The binder, a nanobody, covers a largely helical surface on its target, a carrier domain-containing protein. This surface mixes nonpolar side chains with polar and acidic ones.

Target sequence: MGLDTVELVICIEKEFAIHIADQDAAQIFTVGQLCAYIELCQFTAHGFAVASQDSIYRRVVQILVGEFGIPAKKINRSARFIDDLGLD

Starting binder: QVQLQESGGGLVQAGGSLRLSCAASGTIGPFIIDGWYRQAPGKQREWVAGITSDGIAKYADFVKGRFTISRDNAKNTVFLQMNSLKPEDTAVYYCNRRDLLKPDEPDPWGKGTQVTVSS

Predicted complex (target, then binder):
Amino acid sequence: MGLDTVELVICIEKEFAIHIADQDAAQIFTVGQLCAYIELCQFTAHGFAVASQDSIYRRVVQILVGEFGIPAKKINRSARFIDDLGLD
Amino acid sequence: QVQLQESGGGLVQAGGSLRLSCAASGTIGPFIIDGWYRQAPGKQREWVAGITSDGIAKYADFVKGRFTISRDNAKNTVFLQMNSLKPEDTAVYYCNRRDLLKPDEPDPWGKGTQVTVSS
């Protein structure tokens, strides 16, 4: 796991107030998978989905654009963090 | 619209086990969250467990390791293995599928399957 992916995990944990276990992070490769995982964490914390999937997606995109400089047009749910978005 | 059908409920003694199944119609998408919920009479529906299309599973605190959610993507089916059942687990169990590519569409629900745990 490169420095960008570690930093991404930290940014996501702070933004959504969740913990991403290492074994779970190792199974998350795309933006869409991350969004699904965040919603699942909301269920464990609250018993229901607090934020909508559109809100989760937009907030993830804002982190990728704002913190990592990734062009918004490259970002979609199928985009892979390493292979498509260039995170190390 | 995806149709969901639960099965596997029944009457079981406390400490027993049941395996619930949720068969879904159509093809499975890449960004699905499947969940099991339960509702006892006079209570609100509560989330039990969820699983992503990639197999990451999480559970409500009251499960405490007694239940396991799993999926078989080839059969488009989600399971809930319920062990060490308690009378408090008596409820109608529902499955639900959330498709993250279709956020504006209502999430489909099954009709539910009754689980009754006798003390």

Every structure here is modeled, and every verdict on binding is a prediction from those models, not a measurement. Numbering is sequential along each chain, not an antibody scheme. Changed residues belong to the binder, and the residues they touch belong to the target. Each variant is built from and compared with the running best, initially the starting binder.

## Variant 1

Problem: Isoleucine 33 to leucine replaces a CDR1 residue resting on the target's Ala36 and Glu39. Arginine 98 to lysine replaces a CDR3 residue that salt-bridges Glu39 and touches Phe43. Good or bad for predicted binding?

Solution: Neither; it is about level, and the running best stands. Leu33 shifts to Glu39, Leu40 and Phe43, while Lys98 keeps the salt bridge but leaves Phe43. Preserving greasiness and charge probably limits the effect.

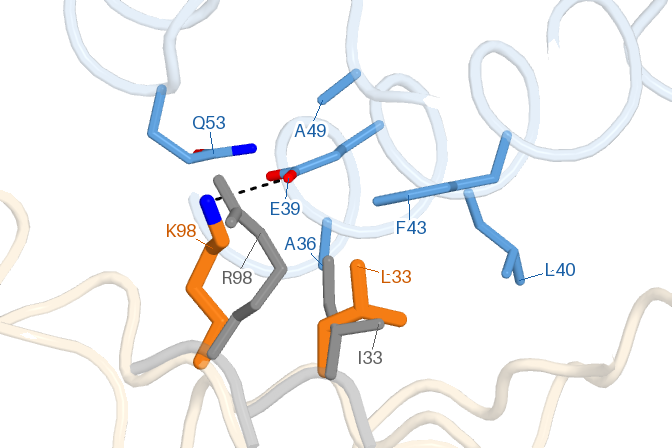
Isoleucine 33 to leucine and arginine 98 to lysine near Ala36, Glu39 and Phe43, with old side chains gray, new ones orange and target residues blue. In every panel, a dashed line is a polar contact in that particular model; a bond that most other predictions lack is treated as absent in the text.

## Variant 2

Problem: How is binding affected by phenylalanine 31 to asparagine, isoleucine 33 to methionine and glycine 50 to histidine? Phe31 (CDR1) lies against the target's Gly32 and Arg77, Ile33 meets Ala36 and Glu39, and Gly50 (CDR2) grazes Leu40.

Solution: Very negatively, the prediction says. No reliable binding arrangement emerges. Lost aromatic packing or crowding at position 50 could be responsible.

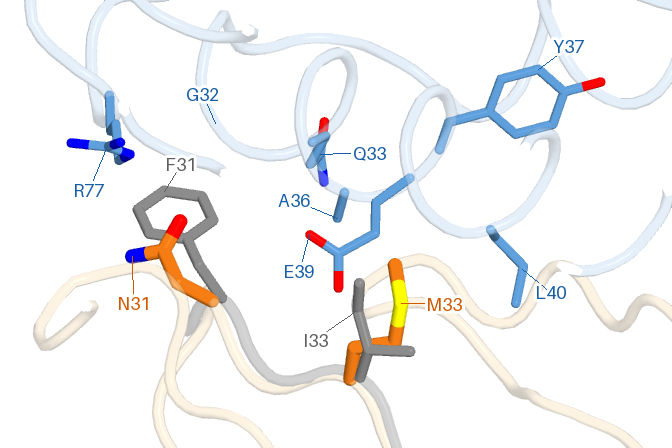
Phenylalanine 31 to asparagine and isoleucine 33 to methionine, overlaid on the earlier pose near Gly32, Ala36 and Arg77.

## Variant 3

Problem: Would isoleucine 51 to leucine with arginine 98 to lysine likely compromise the binder's hold? Ile51 (CDR2) only brushes the target's Leu40; Arg98 meets Glu39 and Phe43.

Solution: Unlikely; the hold is predicted to tighten, and this becomes the running best. Leu51 stays marginal, Lys98 keeps the Glu39 salt bridge, and the binder's Trp47 leaves the target's Gly47. These contacts do not explain the gain.

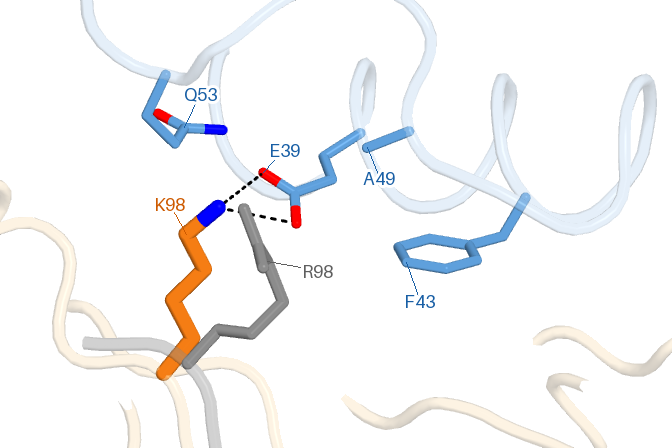
Arginine 98 to lysine beside Glu39 and Phe43.

## Variant 4

Problem: Good or bad for binding: phenylalanine 31 to valine, isoleucine 56 to serine and leucine 101 to tyrosine? Phe31 now covers the target's Gly32, Gln33, Arg77 and Ser78. Ile56 (CDR2) nestles among Asp24, Gln27, Ile28 and Tyr37, and Leu101 (CDR3) touches Arg77.

Solution: Predicted to be very bad, with no dependable placement on the target. Two nonpolar side chains shrink, plausibly costing packing, but no single change can be blamed.

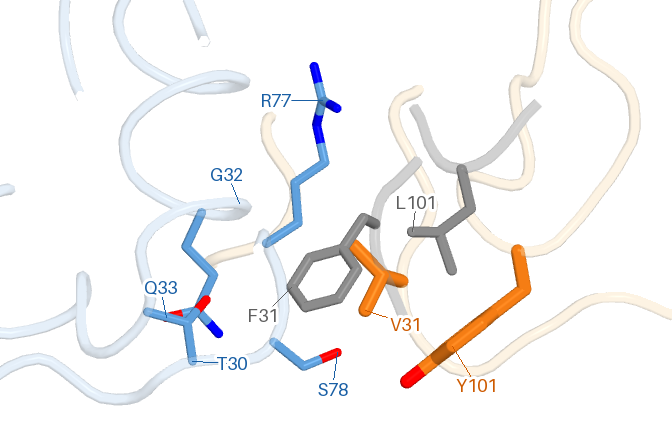
Phenylalanine 31 to valine and leucine 101 to tyrosine, overlaid on the earlier pose near Gly32 and Arg77.

## Variant 5

Problem: How is binding affected by isoleucine 33 to glutamate and isoleucine 56 to valine? The former sits on the target's Ala36 and Glu39, the latter in the hollow by Ile28 and Tyr37.

Solution: Very negatively in the model, which cannot settle on a pose. Glu33 may repel the target's Glu39, and valine may underfill the hollow.

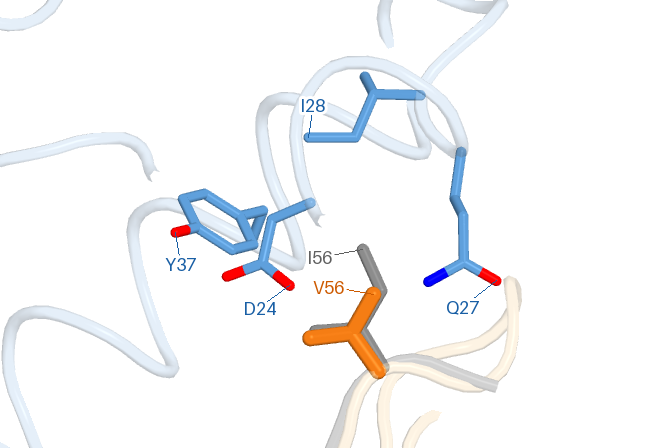
Isoleucine 56 to valine, overlaid on the earlier pose among Asp24, Gln27, Ile28 and Tyr37.

## Variant 6

Problem: Would lysine 58 to leucine, tyrosine 59 to asparagine and leucine 100 to tyrosine likely compromise the hold? In CDR2, Lys58 salt-bridges the target's Asp24 and lies along Tyr37, Leu40 and Cys41, while Tyr59 skims Thr44. Leu100 (CDR3) contacts Cys35, Ala36 and Gln53.

Solution: Yes, severely, by prediction, and the pose becomes uncertain. Leucine cannot pair with the target's Asp24, and tyrosine may not fit at 100.

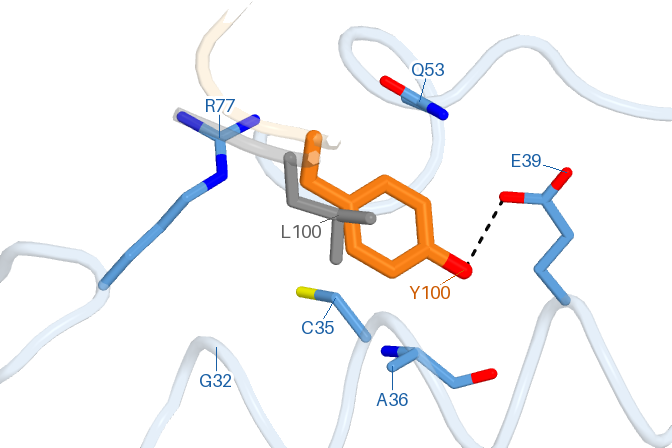
Leucine 100 to tyrosine near Cys35, Ala36 and Gln53.

## Variant 7

Problem: Good or bad for binding: glycine 50 to isoleucine and leucine 100 to isoleucine? Gly50 grazes the target's Leu40; Leu100 rests against Cys35, Ala36 and Gln53.

Solution: Very bad, as computed, with no trustworthy pose. Position 50 may lack room for a side chain, and isoleucine, branching nearer the backbone than leucine, may sit poorly at 100.

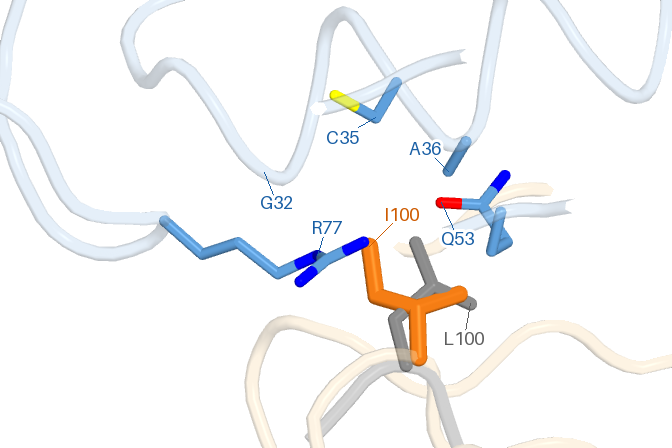
Leucine 100 to isoleucine, overlaid on the earlier pose near Cys35, Ala36 and Gln53.

## Variant 8

Problem: How is binding affected by proline 103 to leucine? This CDR3 proline makes no lasting contact with the target.

Solution: Positively, the model predicts, so Leu103 joins the running best. It reaches the target's Gln53. The longer side chain probably adds packing at the edge of the interface, though removing proline may also relax the loop.

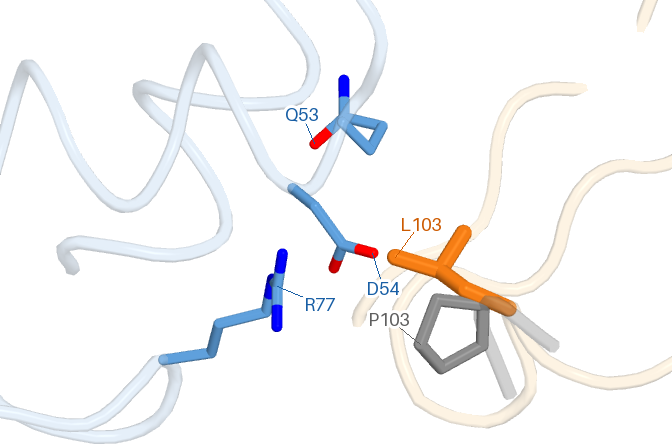
Proline 103 to leucine near the target's Gln53 and Asp54.

## Variant 9

Problem: Would glycine 29 to serine, leucine 51 to isoleucine and aspartate 54 to asparagine likely compromise the hold? Gly29 (CDR1) has no stable contact, Leu51 brushes the target's Leu40, and Asp54 (CDR2) leans on Gln33.

Solution: Unlikely; a tighter hold is predicted, and all three changes enter the running best. Ser29 and the restored Ile51 add no contacts. Asn54 keeps Gln33 and hydrogen-bonds to the backbone of the target's Gln27. A neutral amide able to donate a hydrogen bond plausibly suits this spot, although the change is not tested alone.

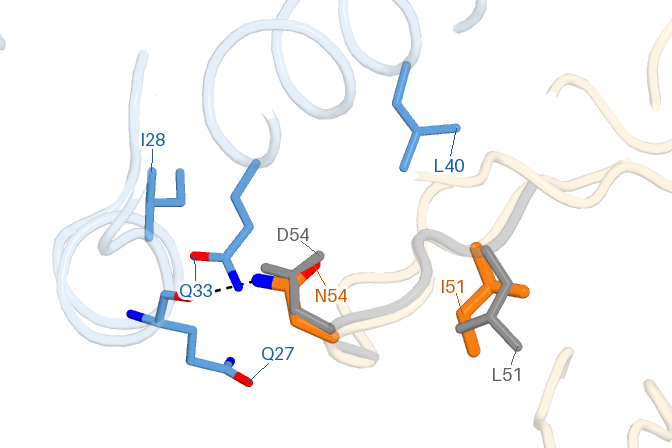
Aspartate 54 to asparagine and leucine 51 to isoleucine near Gln27, Gln33 and Leu40.

## Variant 10

Problem: Good or bad for binding: threonine 52 to valine, isoleucine 56 to leucine and tyrosine 59 to lysine? Thr52 (CDR2) touches the target's Ala36, Ile56 fills its hollow, and Tyr59 skims Thr44.

Solution: Very bad, by prediction. Val52 adds Leu40 and Lys59 stays peripheral, but Leu56 retains only Asp24, and the binder's Lys58 loses its salt bridge. The hollow seems sensitive to shape, since leucine and isoleucine are the same size.

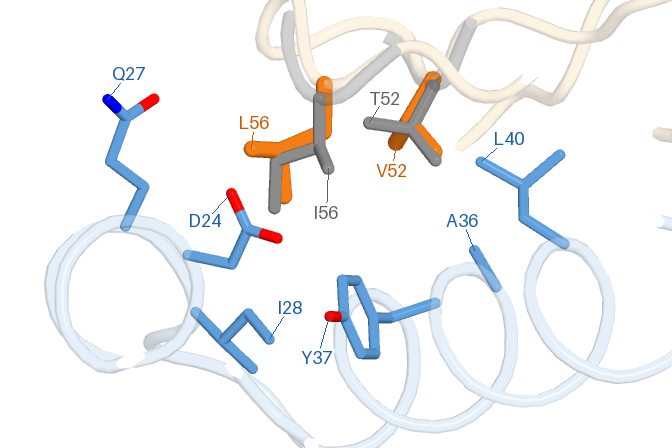
Isoleucine 56 to leucine and threonine 52 to valine near Asp24, Ile28, Ala36 and Tyr37.

## Variant 11

Problem: How is binding affected by isoleucine 56 to valine and leucine 103 to proline? Ile56 meets the target's Asp24, Gln27, Ile28 and Tyr37; Leu103 meets Gln53.

Solution: Very negatively in the model. The binder docks differently, with Val56 on Thr44 and Pro103 on Gln53 and Arg77. An earlier gain is undone, and valine probably anchors CDR2 less well.

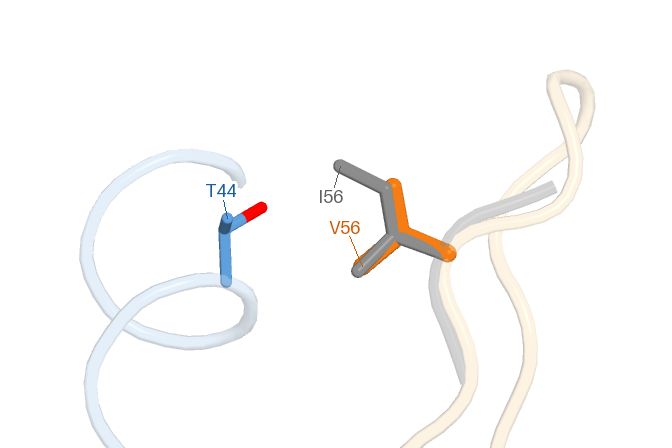
Isoleucine 56 to valine beside Thr44, with the old binder overlaid on the new pose.

## Variant 12

Problem: Would tyrosine 59 to serine and leucine 100 to isoleucine likely compromise the hold? Tyr59 scarcely reaches the target's Thr44, while Leu100 contacts Cys35, Ala36 and Gln53.

Solution: Yes, a large loss is predicted. Ser59 has no consistent contact, and Ile100 keeps Ala36 but trades Cys35 and Gln53 for Tyr37. Branching at 100 again looks suspect, though position 59 may contribute.

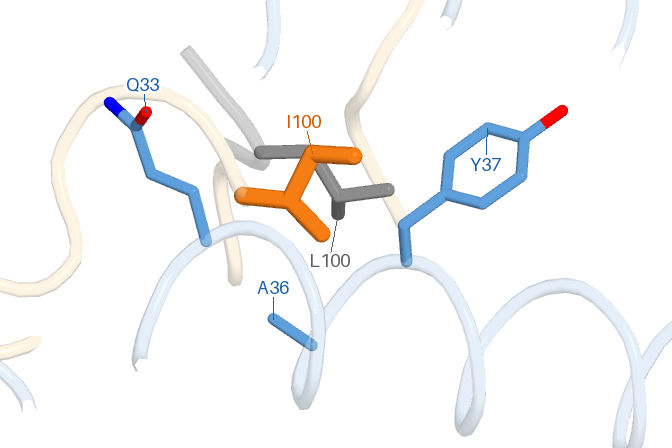
Leucine 100 to isoleucine near Ala36 and Tyr37, with the old binder overlaid on the new pose.

## Variant 13

Problem: Good or bad for binding: asparagine 54 to threonine, alanine 57 to valine and leucine 100 to valine? Asn54 bonds to the target's Gln27 backbone and touches Gln33, Ala57 (CDR2) grazes Leu40, and Leu100 sits by Cys35, Ala36 and Gln53.

Solution: Bad, the model predicts. Thr54 keeps the bond but loses Gln33, Val57 drifts clear, and Val100 exchanges Cys35 for Gly32. The binder's Phe31 also leaves Arg77, and Thr52 leaves Ala36, suggesting looser packing overall.

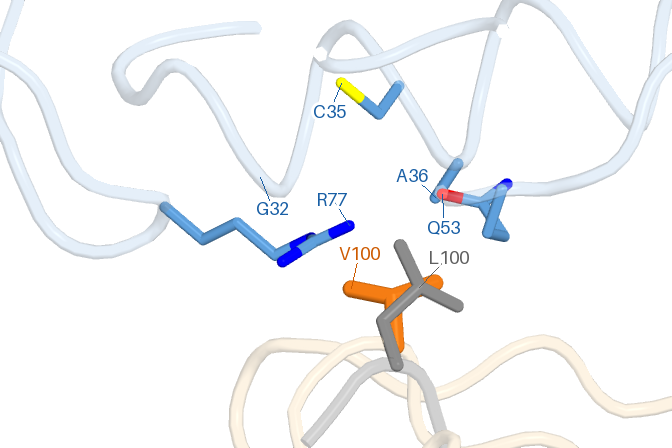
Leucine 100 to valine near Gly32, Cys35, Ala36 and Gln53.

## Variant 14

Problem: How is binding affected by isoleucine 28 to proline and phenylalanine 31 to isoleucine? The binder's Ile28 (CDR1) makes no regular contact; Phe31 covers the target's Gly32, Gln33, Arg77 and Ser78.

Solution: It isn't, really, in the prediction, and the running best stands. Pro28 stays clear, while Ile31 keeps Gly32 and Arg77. A sizable nonpolar group may suffice here, even without a ring.

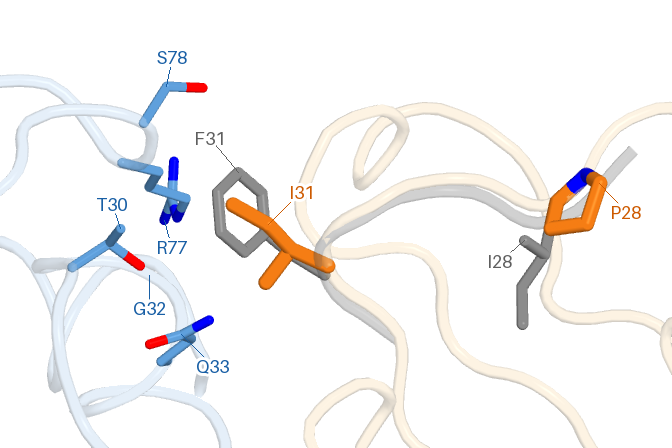
Phenylalanine 31 to isoleucine and isoleucine 28 to proline near Gly32 and Arg77.

## Variant 15

Problem: Would isoleucine 56 to tyrosine and leucine 103 to serine likely compromise the hold? Ile56 occupies the hollow by the target's Ile28 and Tyr37; Leu103 touches Gln53.

Solution: Yes, heavily, as modeled. Tyr56 keeps the old neighbors and hydrogen-bonds to the backbone of Asp24 and Gln27, while Ser103 merely brushes the target's Asp54. However, the binder's Asn54 loses its hydrogen bond, Lys58 its salt bridge, and its framework Tyr37 the contact with Phe43. The bulky ring may displace more than it contributes.

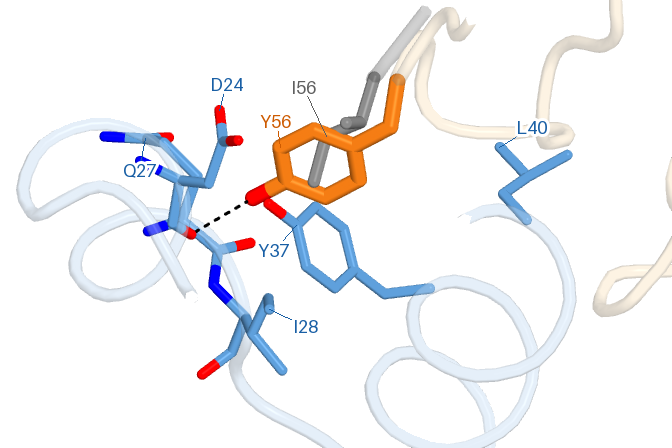
Isoleucine 56 to tyrosine among Asp24, Gln27, Ile28 and Tyr37.

## Variant 16

Problem: Good or bad for binding: glycine 50 to leucine, threonine 52 to serine and leucine 100 to phenylalanine? Gly50 grazes the target's Leu40, Thr52 touches Ala36, and Leu100 meets Cys35, Ala36 and Gln53.

Solution: Predicted to be very bad. The binder shifts, with Leu50 skimming Phe43, Ser52 disengaged, and Phe100 on Ala36, Glu39, Leu40 and Phe43. Bulk at 50 or 100 may prevent the original fit.

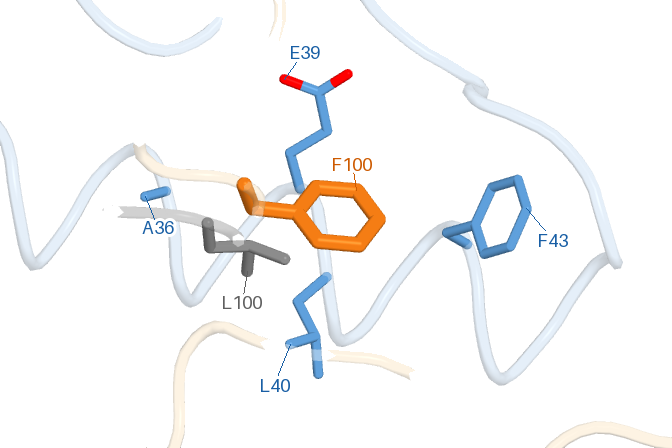
Leucine 100 to phenylalanine near Ala36, Glu39, Leu40 and Phe43, with the old binder overlaid on the new pose.

## Variant 17

Problem: How is binding affected by isoleucine 56 to alanine, at the residue enclosed by the target's Asp24, Gln27, Ile28 and Tyr37?

Solution: Very negatively, by prediction. The binder adopts another pose, with Ala56 against Thr44. This lone change points to Ile56 as an anchor, since a methyl group probably cannot fill the hollow.

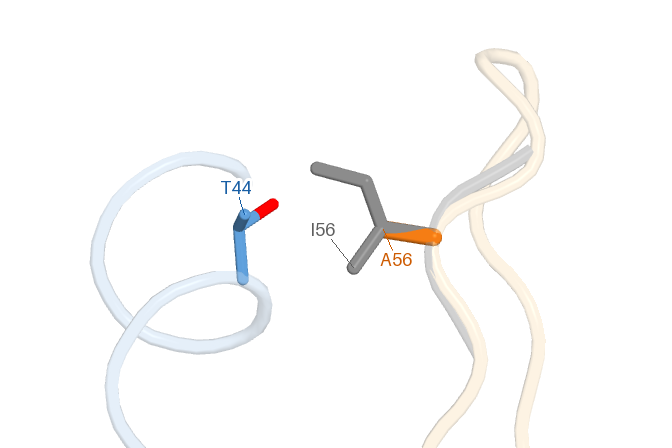
Isoleucine 56 to alanine beside Thr44, with the old binder overlaid on the new pose.

## Variant 18

Problem: Would isoleucine 33 to tryptophan, glycine 50 to valine and alanine 57 to isoleucine likely compromise the hold? Ile33 rests on the target's Ala36 and Glu39; the other two lightly touch Leu40.

Solution: Yes, a steep drop is predicted, without a credible pose. All three residues grow, which may crowd the target's helix.

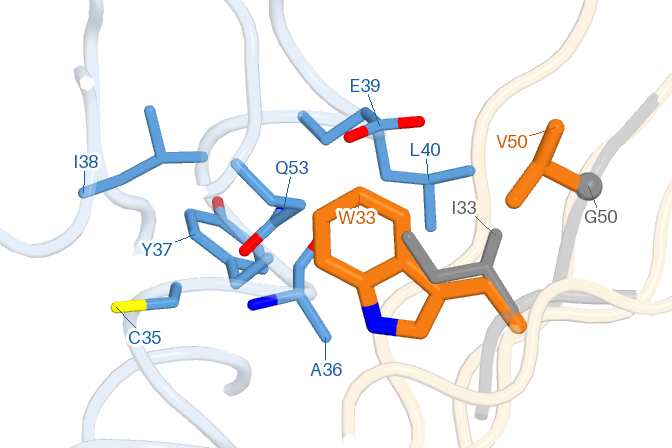
Isoleucine 33 to tryptophan and glycine 50 to valine, overlaid on the earlier pose near Ala36, Glu39 and Leu40.

## Variant 19

Problem: Good or bad for binding: leucine 100 to tyrosine, at the residue touching the target's Cys35, Ala36 and Gln53?

Solution: Very bad in the model. Tyr100 leaves Cys35 and hydrogen-bonds to Glu39, while the binder's Lys98 loses its salt bridge to Glu39 and moves onto Phe43. The new bond apparently cannot repay the lost charge pair and leucine's fit.

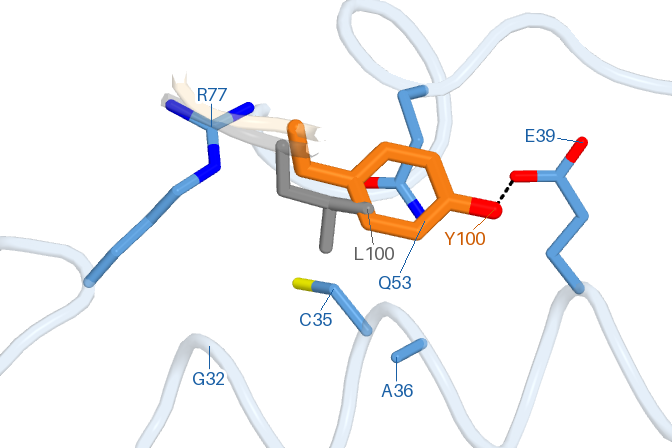
Leucine 100 to tyrosine near Cys35, Ala36, Glu39 and Gln53.

## What the target wants

The overall best is variant 9, with a confidently modeled interface and far better predicted binding than the start. It carries glycine 29 to serine, aspartate 54 to asparagine, arginine 98 to lysine and proline 103 to leucine.

Final binder: QVQLQESGGGLVQAGGSLRLSCAASGTISPFIIDGWYRQAPGKQREWVAGITSNGIAKYADFVKGRFTISRDNAKNTVFLQMNSLKPEDTAVYYCNRKDLLKLDEPDPWGKGTQVTVSS

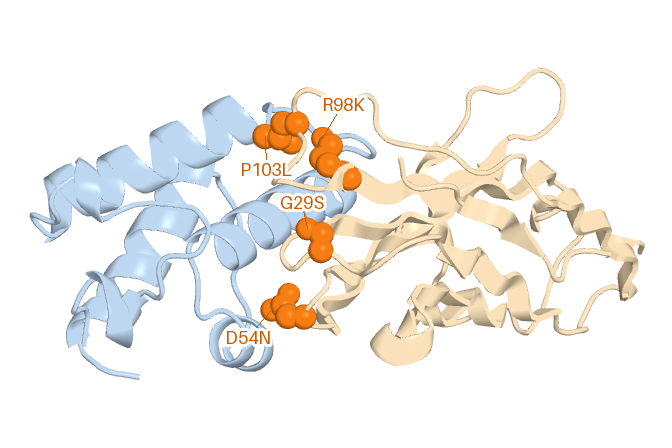
The final complex, with the target pale blue, the binder pale orange and side chains that differ from the start as orange spheres.

The predictions favor two closely fitted aliphatic anchors on the binder: Ile56 in the hollow by the target's Ile28 and Tyr37, and Leu100 against Cys35, Ala36 and Gln53. They also favor positive charges at 58 and 98, facing the target's Asp24 and Glu39, a neutral hydrogen-bond donor at 54 for the Gln27 backbone, and leucine at 103 for Gln53. Binder positions 31 and 33 appear to suit nonpolar side chains with some latitude, while its framework Tyr37 and Trp47 cover the target's Phe43.

The predictions argue against resizing or reshaping either anchor, and against gaining a hydrogen bond at the cost of a salt bridge. Side chains at position 50, and acidic or very bulky ones at 33, also look best avoided, though these appear only alongside other changes.